The target was L-rhamnose mutarotase from Rhodobacterales: MIRRAWAMQLKPGCEAAYKAAHDAIWPEMLALMQQSGVMRFDIFRHGLTLFAVQDRIGAPPDAPPDPVMRRWWAHMAPLMETHPDNRPIQTELDLMFRFDASTKDKPHDHSQF

The starting design was a 74-residue minibinder: QPLTPEEQEEYDEGYDVILEFTRDKLRKSKDGSFTRRKARAQFEKLLRQARRQILRARAAREAGKAGKNDYGFF

The predicted pose of the binder on its target:
């Protein structure tokens, strides 16, 4: 599984509006994340800096962004520092340490429900 | 289409995440709207999607189109 972490920047005074937008996240955005192989996605805030951590199965292809993604960018762009196409400016974060409680020896293919 | 050893390791990591996600949703369903039958169906669907994403990533690598534009969600 591929982990990516990045920082983004809010405009001053947009903290509450940013949270509210995600509390009301579009069902289409949730569907797009699931269909894209996103398994976990957390966004943290300290001051005006946002820190995102995403776990994905399968690297994305080199392809244009989904129209739903473009609409979400436009929706969020007034709150954030963005590129001219409304994509948030993303500063990549390096992984410095990971600990996983390993499950490599657990059997698979058991019905769990 | 069999997975390579590296791809199988990625699938197995995804398996564990999908399992815990589905179990957590089942535990949190206080009104019974998310049944054991629905949990099994979701689990199987998400595993098929995970396998598909791994194979899509393989095809992109073989075509020289892998991994250049991760736009991210926010």

The binder met its site with two helices and a tail. Its first helix ran past target Met1, Met39 and the segment ending in Phe113, while its second lay along target Gln34 to Ser36 and Ile57 to Pro61. The tail reached into a pocket lined with methionines and aromatic rings. All structures and binding outcomes here were predicted from modeled complexes, and none was measured. Residues belong to the binder unless marked as the target's.

Variant 1 combined p.Glu13Gln, p.Ala57Gly and p.Phe73Val. Glu13 had hydrogen-bonded to target Met1, Ala57 had rested on target Gly58 and Ala59, and Phe73 had sat among target Met29, Leu32, Met33, Phe41 and Met69. Predicted binding was greatly reduced, and the binder could not be placed reliably. Valine may have underfilled the pocket, although glycine could also have loosened the second helix.

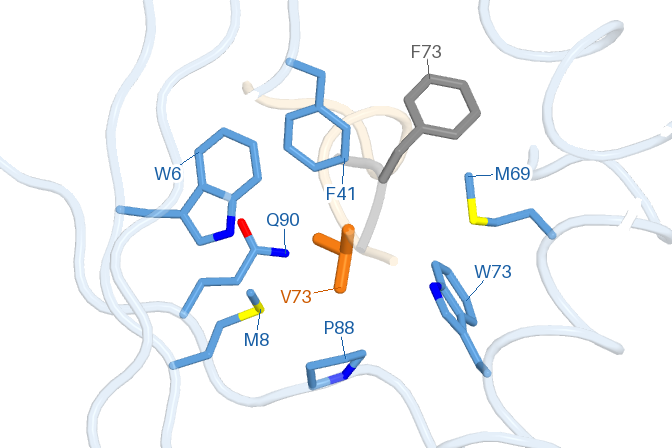
Mutation p.Phe73Val, with the old side chain gray, the new one orange, and target residues including Phe41 and Met69 blue. These views use one predicted model apiece and draw its polar contacts as dashes; the text counts only contacts that most of the models share.

The starting design thus remained the template, the best design so far. Variant 2 gave it p.Ala60Leu, p.Asn69Ile and p.Gly72Lys. Ala60 had lacked a steady partner, Asn69 had hydrogen-bonded to target Asp62, and Gly72 had grazed target Arg4, Trp6 and Met69. Predicted binding was essentially unchanged. Leu60 met target Pro61, Ile69 let go of the target, and Lys72 only brushed it, so a small gain may have offset a small loss.

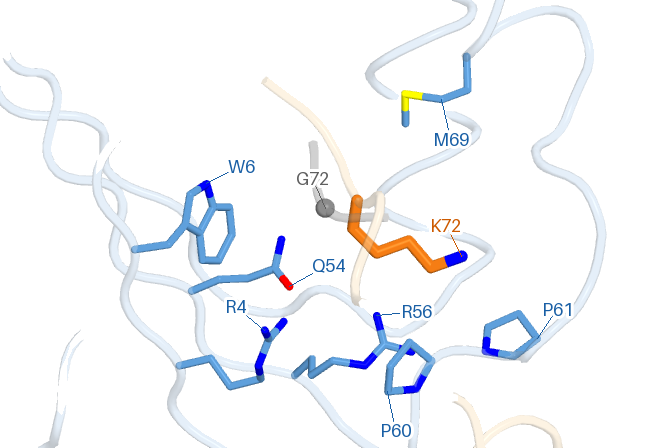
Mutation p.Gly72Lys near target Arg4, Trp6 and Met69.

Variant 3 carried p.Glu10Tyr, p.Lys65Phe and p.Tyr71Phe. Glu10 had touched target Met1 and Ile57 and bonded to the backbone of target Gly58. In the tail, Lys65 had paired backbones with target Asp62, and Tyr71 had lain against target Pro65 and Trp73. This was expected to be a weaker binder. Its placement was uncertain, but a bulky ring may have fitted poorly at position 10.

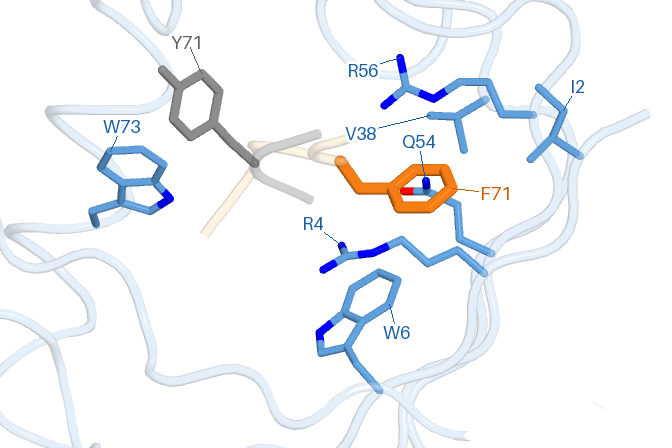
Mutation p.Tyr71Phe, overlaid on the template's pose, near target Arg4, Trp6 and Trp73.

In variant 4, p.Glu10Met, p.Val17Tyr and p.Leu19Gln altered the first helix. Glu10 had bonded to target Gly58, Val17 had touched target Met1 and Arg40, and Leu19 had met target Gln112 and Phe113. Predicted binding was reduced. No dependable arrangement emerged, though methionine's inability to replace the glutamate hydrogen bond was one possible cause.

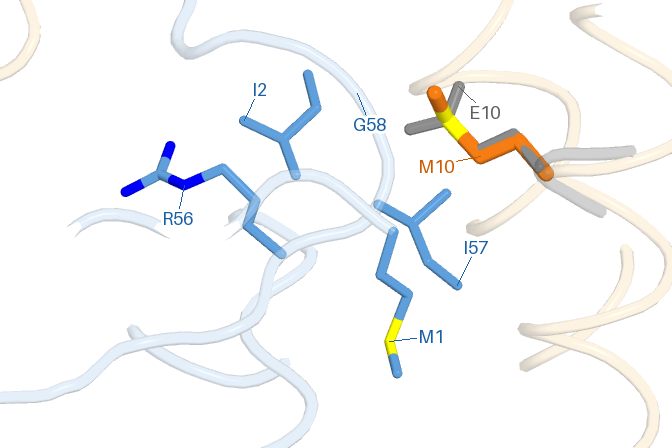
Mutation p.Glu10Met beside target Met1, Ile57 and Gly58.

Variant 5 brought p.Asp16Asn, p.Lys65Ala and p.Phe74Ile. Asp16 had bonded to target Thr103, Lys65 had held target Asp62, and Phe74 had nestled among target Met8, Trp72, Trp73 and Pro88. Predicted binding stayed about level. Asn16 shifted to target Lys104 and Asp105, and Ala65 scarcely reached its partner. Ile74 met target Trp6, Met8 and Pro88 and kept the backbone bond to target Trp72, suggesting that this position did not require a ring.

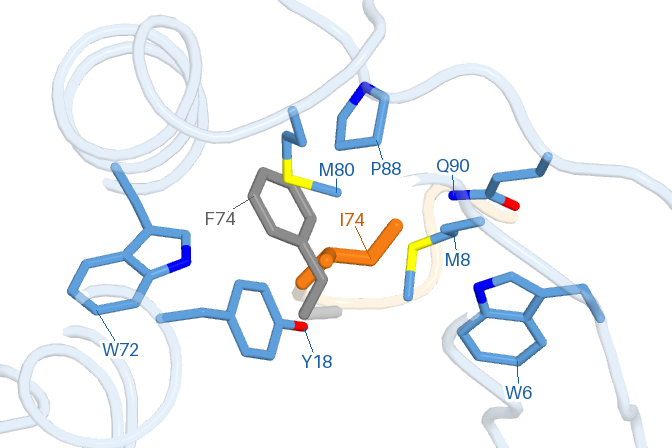
Mutation p.Phe74Ile among target Trp6, Met8, Trp72 and Pro88.

Variant 6 joined p.Glu10Leu, p.Arg56Trp and p.Lys65Val, at residues that had leaned on target Ile57, Pro61 and Asp62, respectively. The prediction was a much weaker binder, with no trustworthy placement. Replacing charged residues with hydrophobic ones may have suited this partly polar surface badly.

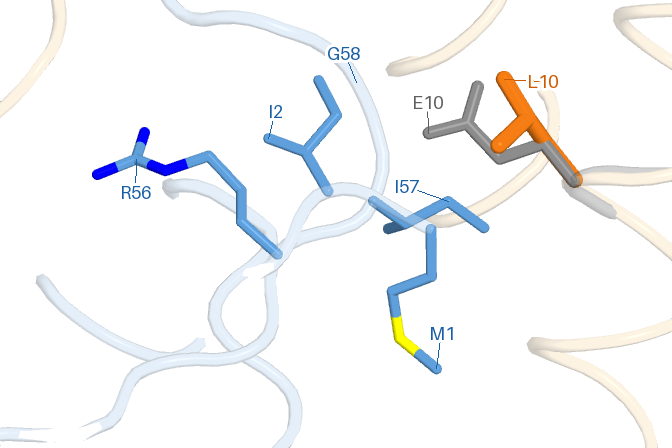
Mutation p.Glu10Leu, overlaid on the template's pose, beside target Met1 and Ile57.

Next came variant 7, with p.Asp16Thr, p.Ile18Lys and p.Tyr71Phe. Asp16 had bonded to target Thr103, Ile18 had covered target Met39, and Tyr71 had touched target Pro65 and Trp73. Predicted binding fell sharply, and the new contacts could not be established. A charge beside the target's methionine was one suspect, and the missing tyrosine hydroxyl, shared with variant 3, was another.

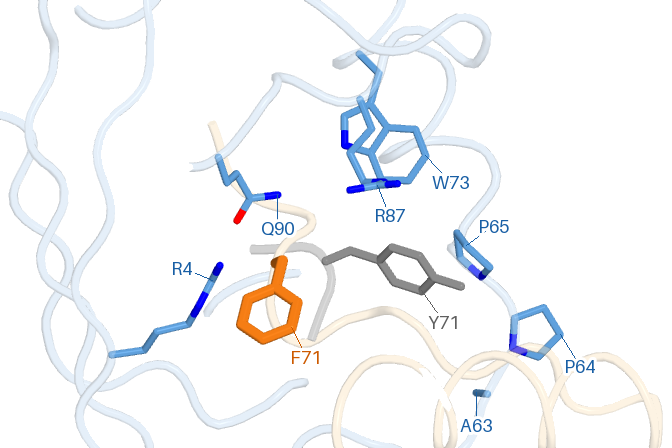
Mutation p.Tyr71Phe near target Pro65, Trp73 and Gln90.

Variant 8 contained p.Glu10Tyr, p.Ala50Met and p.Asp70Phe. Glu10 and Ala50 had both touched target Ile57, while Asp70 had lain against target Arg4 and formed a salt bridge with target Arg56. Predicted binding was reduced. The complex was poorly defined, but losing both acids and adding bulk could have cost polar bonds and caused crowding.

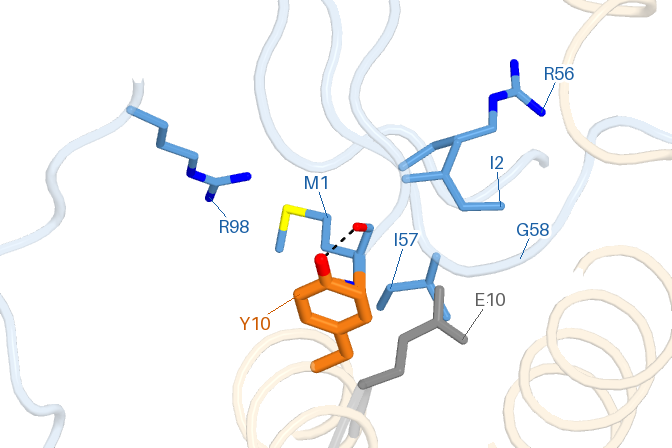
Mutation p.Glu10Tyr beside target Met1, Ile57 and Gly58.

Variant 9 introduced p.Glu10Asp, p.Tyr15Glu and p.Leu19Ala. Glu10 had bonded to target Gly58, Tyr15 had engaged target His108 and Asp109, and Leu19 had touched target Gln112 and Phe113. There was little change in predicted binding. Asp10 bonded to the backbones of target Met1 and Gly58, while Glu15 and Ala19 both found target His110. Keeping an acid at position 10 seemed to preserve its role, and the target's terminal segment appeared adaptable.

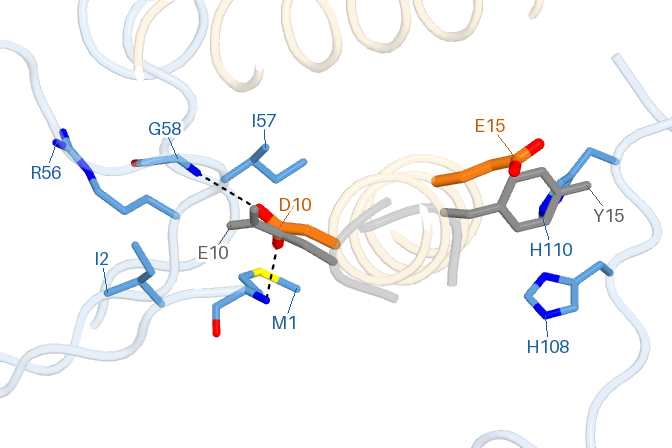
Mutations p.Glu10Asp and p.Tyr15Glu with target Met1, Gly58, His108 and His110.

Variant 10 combined p.Leu19Glu, p.Leu26Pro and p.Ala57Met. Leu19 had rested on target Phe113, which Leu26 had only skimmed, and Ala57 had faced target Gly58 and Ala59. It was expected to bind far more weakly, and its position remained unsettled. Proline may have disrupted the first helix, or methionine may have been too large so near the target's backbone.

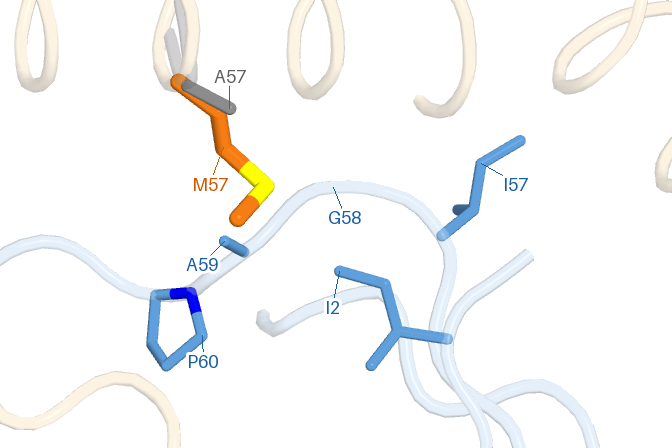
Mutation p.Ala57Met, overlaid on the template's pose, against target Gly58 and Ala59.

Variant 11 carried p.Gln49Tyr, p.Gln53Asn and p.Phe74Ile. Gln49 had hardly reached target Gln34, Gln53 had engaged target Gln35, Ser36 and Ile57, and Phe74 had occupied the pocket by target Trp72 and Pro88. Predicted binding was greatly improved, and this became the template, with all three mutations carried forward. Tyr49 now lay across target Gln34 and Gln35, Asn53 kept the bond to the target's Gln35 backbone, and Ile74 touched target Pro88. New hydrogen bonds also linked Arg52, Asp70 and Gly72 to target Gln35, Arg4 and Gln54, respectively. Tyrosine's broad face plausibly covered the target's helix better than glutamine had, although no mutation was tested alone.

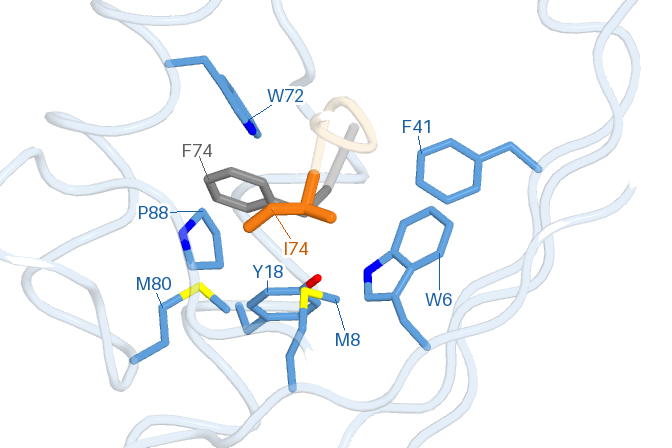
Mutation p.Phe74Ile among target Met8, Trp72, Met80 and Pro88.

On that template, variant 12 made p.Thr22Tyr, p.Tyr49Gln and p.Lys65Tyr. Thr22 had touched target Phe113, Tyr49 had covered target Gln34 and Gln35, and Lys65 had paired backbones with target Asp62. Predicted binding dropped steeply, leaving no reliable view of the interface. That was consistent with a useful Tyr49, though either added tyrosine might also have interfered.

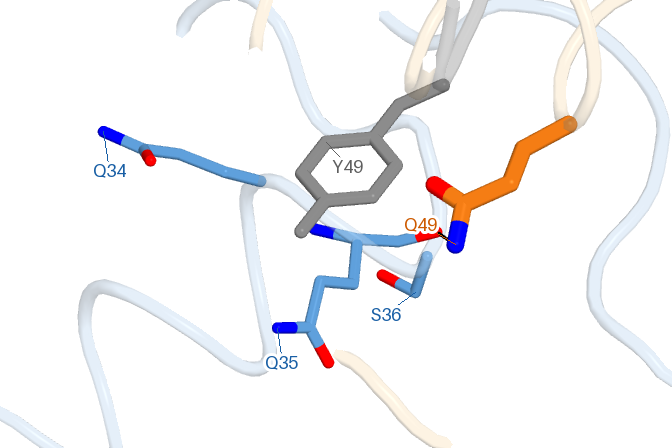
Mutation p.Tyr49Gln beside target Gln34, Gln35 and Ser36.

Variant 13 brought p.Phe43Ala, p.Ala57Pro and p.Asp70Ser. Phe43 had met target Phe113, Ala57 had touched target Gly58, and Asp70 had formed salt bridges with target Arg4 and Arg56. A much weaker binder was predicted. Ala43 still reached target Phe113 and Pro57 met target Ala59, but Ser70 merely grazed target Pro60. The lost charge pairing probably mattered, perhaps alongside a smaller contact at position 43 and a helix strained by proline.

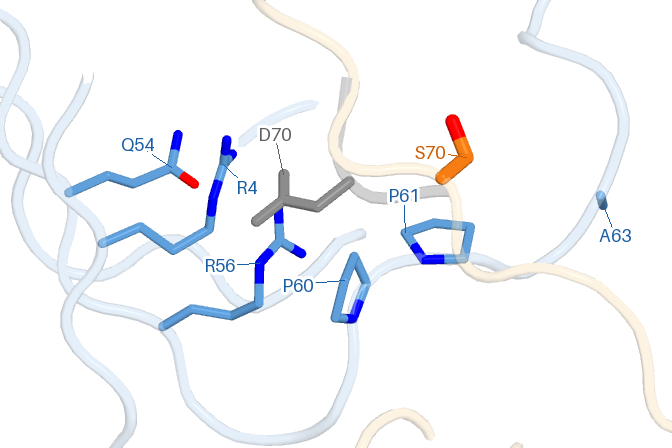
Mutation p.Asp70Ser near target Arg4, Arg56 and Pro60.

In variant 14, the mutations were p.Tyr15Asn, p.Arg23Met and p.Tyr49Asn. In this template, Tyr15 had rested on target His110, Arg23 on target Phe113, and Tyr49 on target Gln34 and Gln35. Predicted binding was greatly reduced. Met23 kept its partner, but both asparagines made only glancing contact, and Asn53 lost target Ser36. The short amides probably could not span the gaps that the rings had filled.

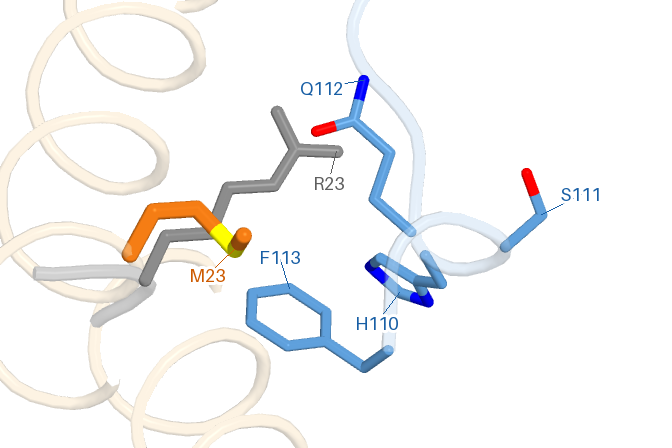
Mutation p.Arg23Met beside target Gln112 and Phe113.

Variant 15 joined p.Thr22Tyr, p.Asn53Thr and p.Asn69Val. Thr22 had touched target Phe113, while Asn53 and Asn69 had hydrogen-bonded to target Gln35 and Asp62, respectively. This was expected to be a far weaker binder, and its placement was doubtful. Variant 2 had tolerated losing the bond at position 69, so suspicion fell more on the changes at 22 and 53.

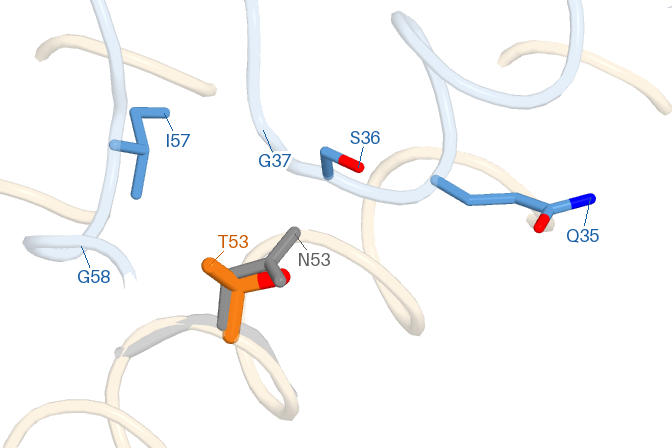
Mutation p.Asn53Thr, overlaid on the template's pose, near target Gln35 and Ser36.

Variant 16 contained p.Phe21Gln, p.Arg52His and p.Asn69His. Phe21 had made no lasting contact, Arg52 had bonded to the backbone of target Gln35, and Asn69 had bonded to target Asp62. Predicted binding improved, and all three mutations passed into the new template. Gln21 hydrogen-bonded to the backbone of target Met39, His69 preserved the bond to target Asp62, and His52 disengaged. Exchanging an idle ring for an amide that could bond to the target's backbone was a plausible reason, though its effect was not isolated.

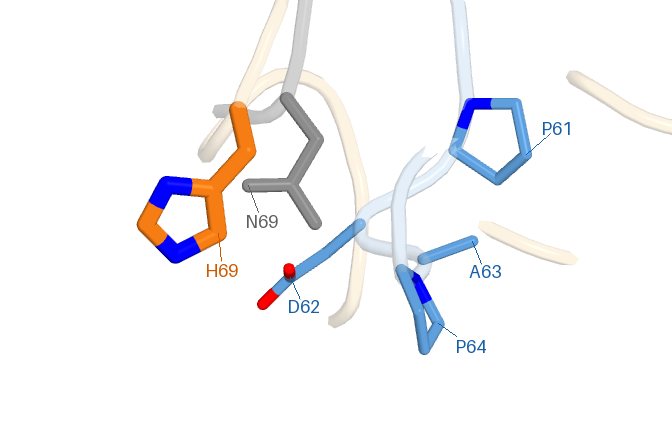
Mutation p.Asn69His beside target Asp62 and Ala63.

Variant 17 introduced p.Ile18Arg, p.Leu26Val and p.Arg36Ile. Ile18 had covered target Met39, Leu26 had lacked a steady partner, and Arg36 had brushed target Phe113. Predicted binding was sharply reduced. Yet Arg18 gained bonds to the backbones of target Gln34 and Val38, and Ile36 settled on target Phe113, while Val26 stayed clear. Those contacts did not explain the result. Losses elsewhere may have, since Tyr49, Ala60 and Lys65 gave up interactions with target Gln34, Pro61 and Asp62, respectively.

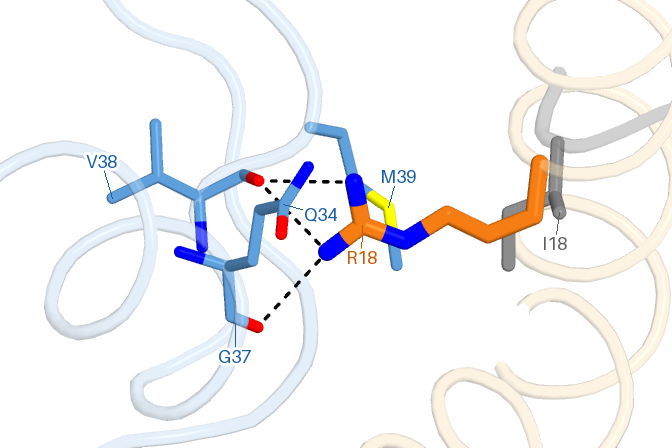
Mutation p.Ile18Arg near target Gln34, Val38 and Met39.

The best design overall was therefore variant 16, expected to be a much stronger binder than the start. It carried p.Phe21Gln, p.Gln49Tyr, p.Arg52His, p.Gln53Asn, p.Asn69His and p.Phe74Ile.

Its sequence was: QPLTPEEQEEYDEGYDVILEQTRDKLRKSKDGSFTRRKARAQFEKLLRYARHNILRARAAREAGKAGKHDYGFI

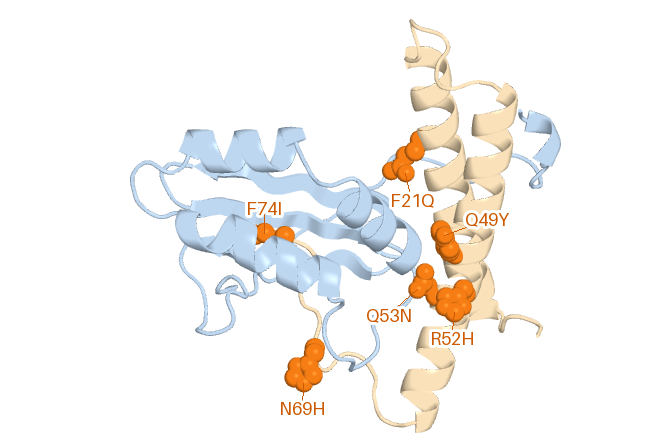
The final complex, with the target pale blue, the binder pale orange, and side chains that differ from the start as orange spheres.

So what did this target want from a binder? In the tail, the predictions favored an acid at 70 facing target Arg4 and Arg56, tyrosine at 71, and a large hydrophobic ring at 73, with either isoleucine or phenylalanine at 74. On the second helix, they favored tyrosine at 49 over target Gln34 and Gln35, an amide at 53, and a small alanine at 57. On the first, they favored an acid at 10, isoleucine at 18 and glutamine at 21 around target Met39, and threonine at 22, which joined Phe43 against target Phe113.

The predictions went against variants with proline in a helix, a positive charge at 18, a hydrophobic or aromatic residue at 10, or the loss of Tyr49 or Asp70. Because the mutations always came in groups, each of these preferences remained an inference.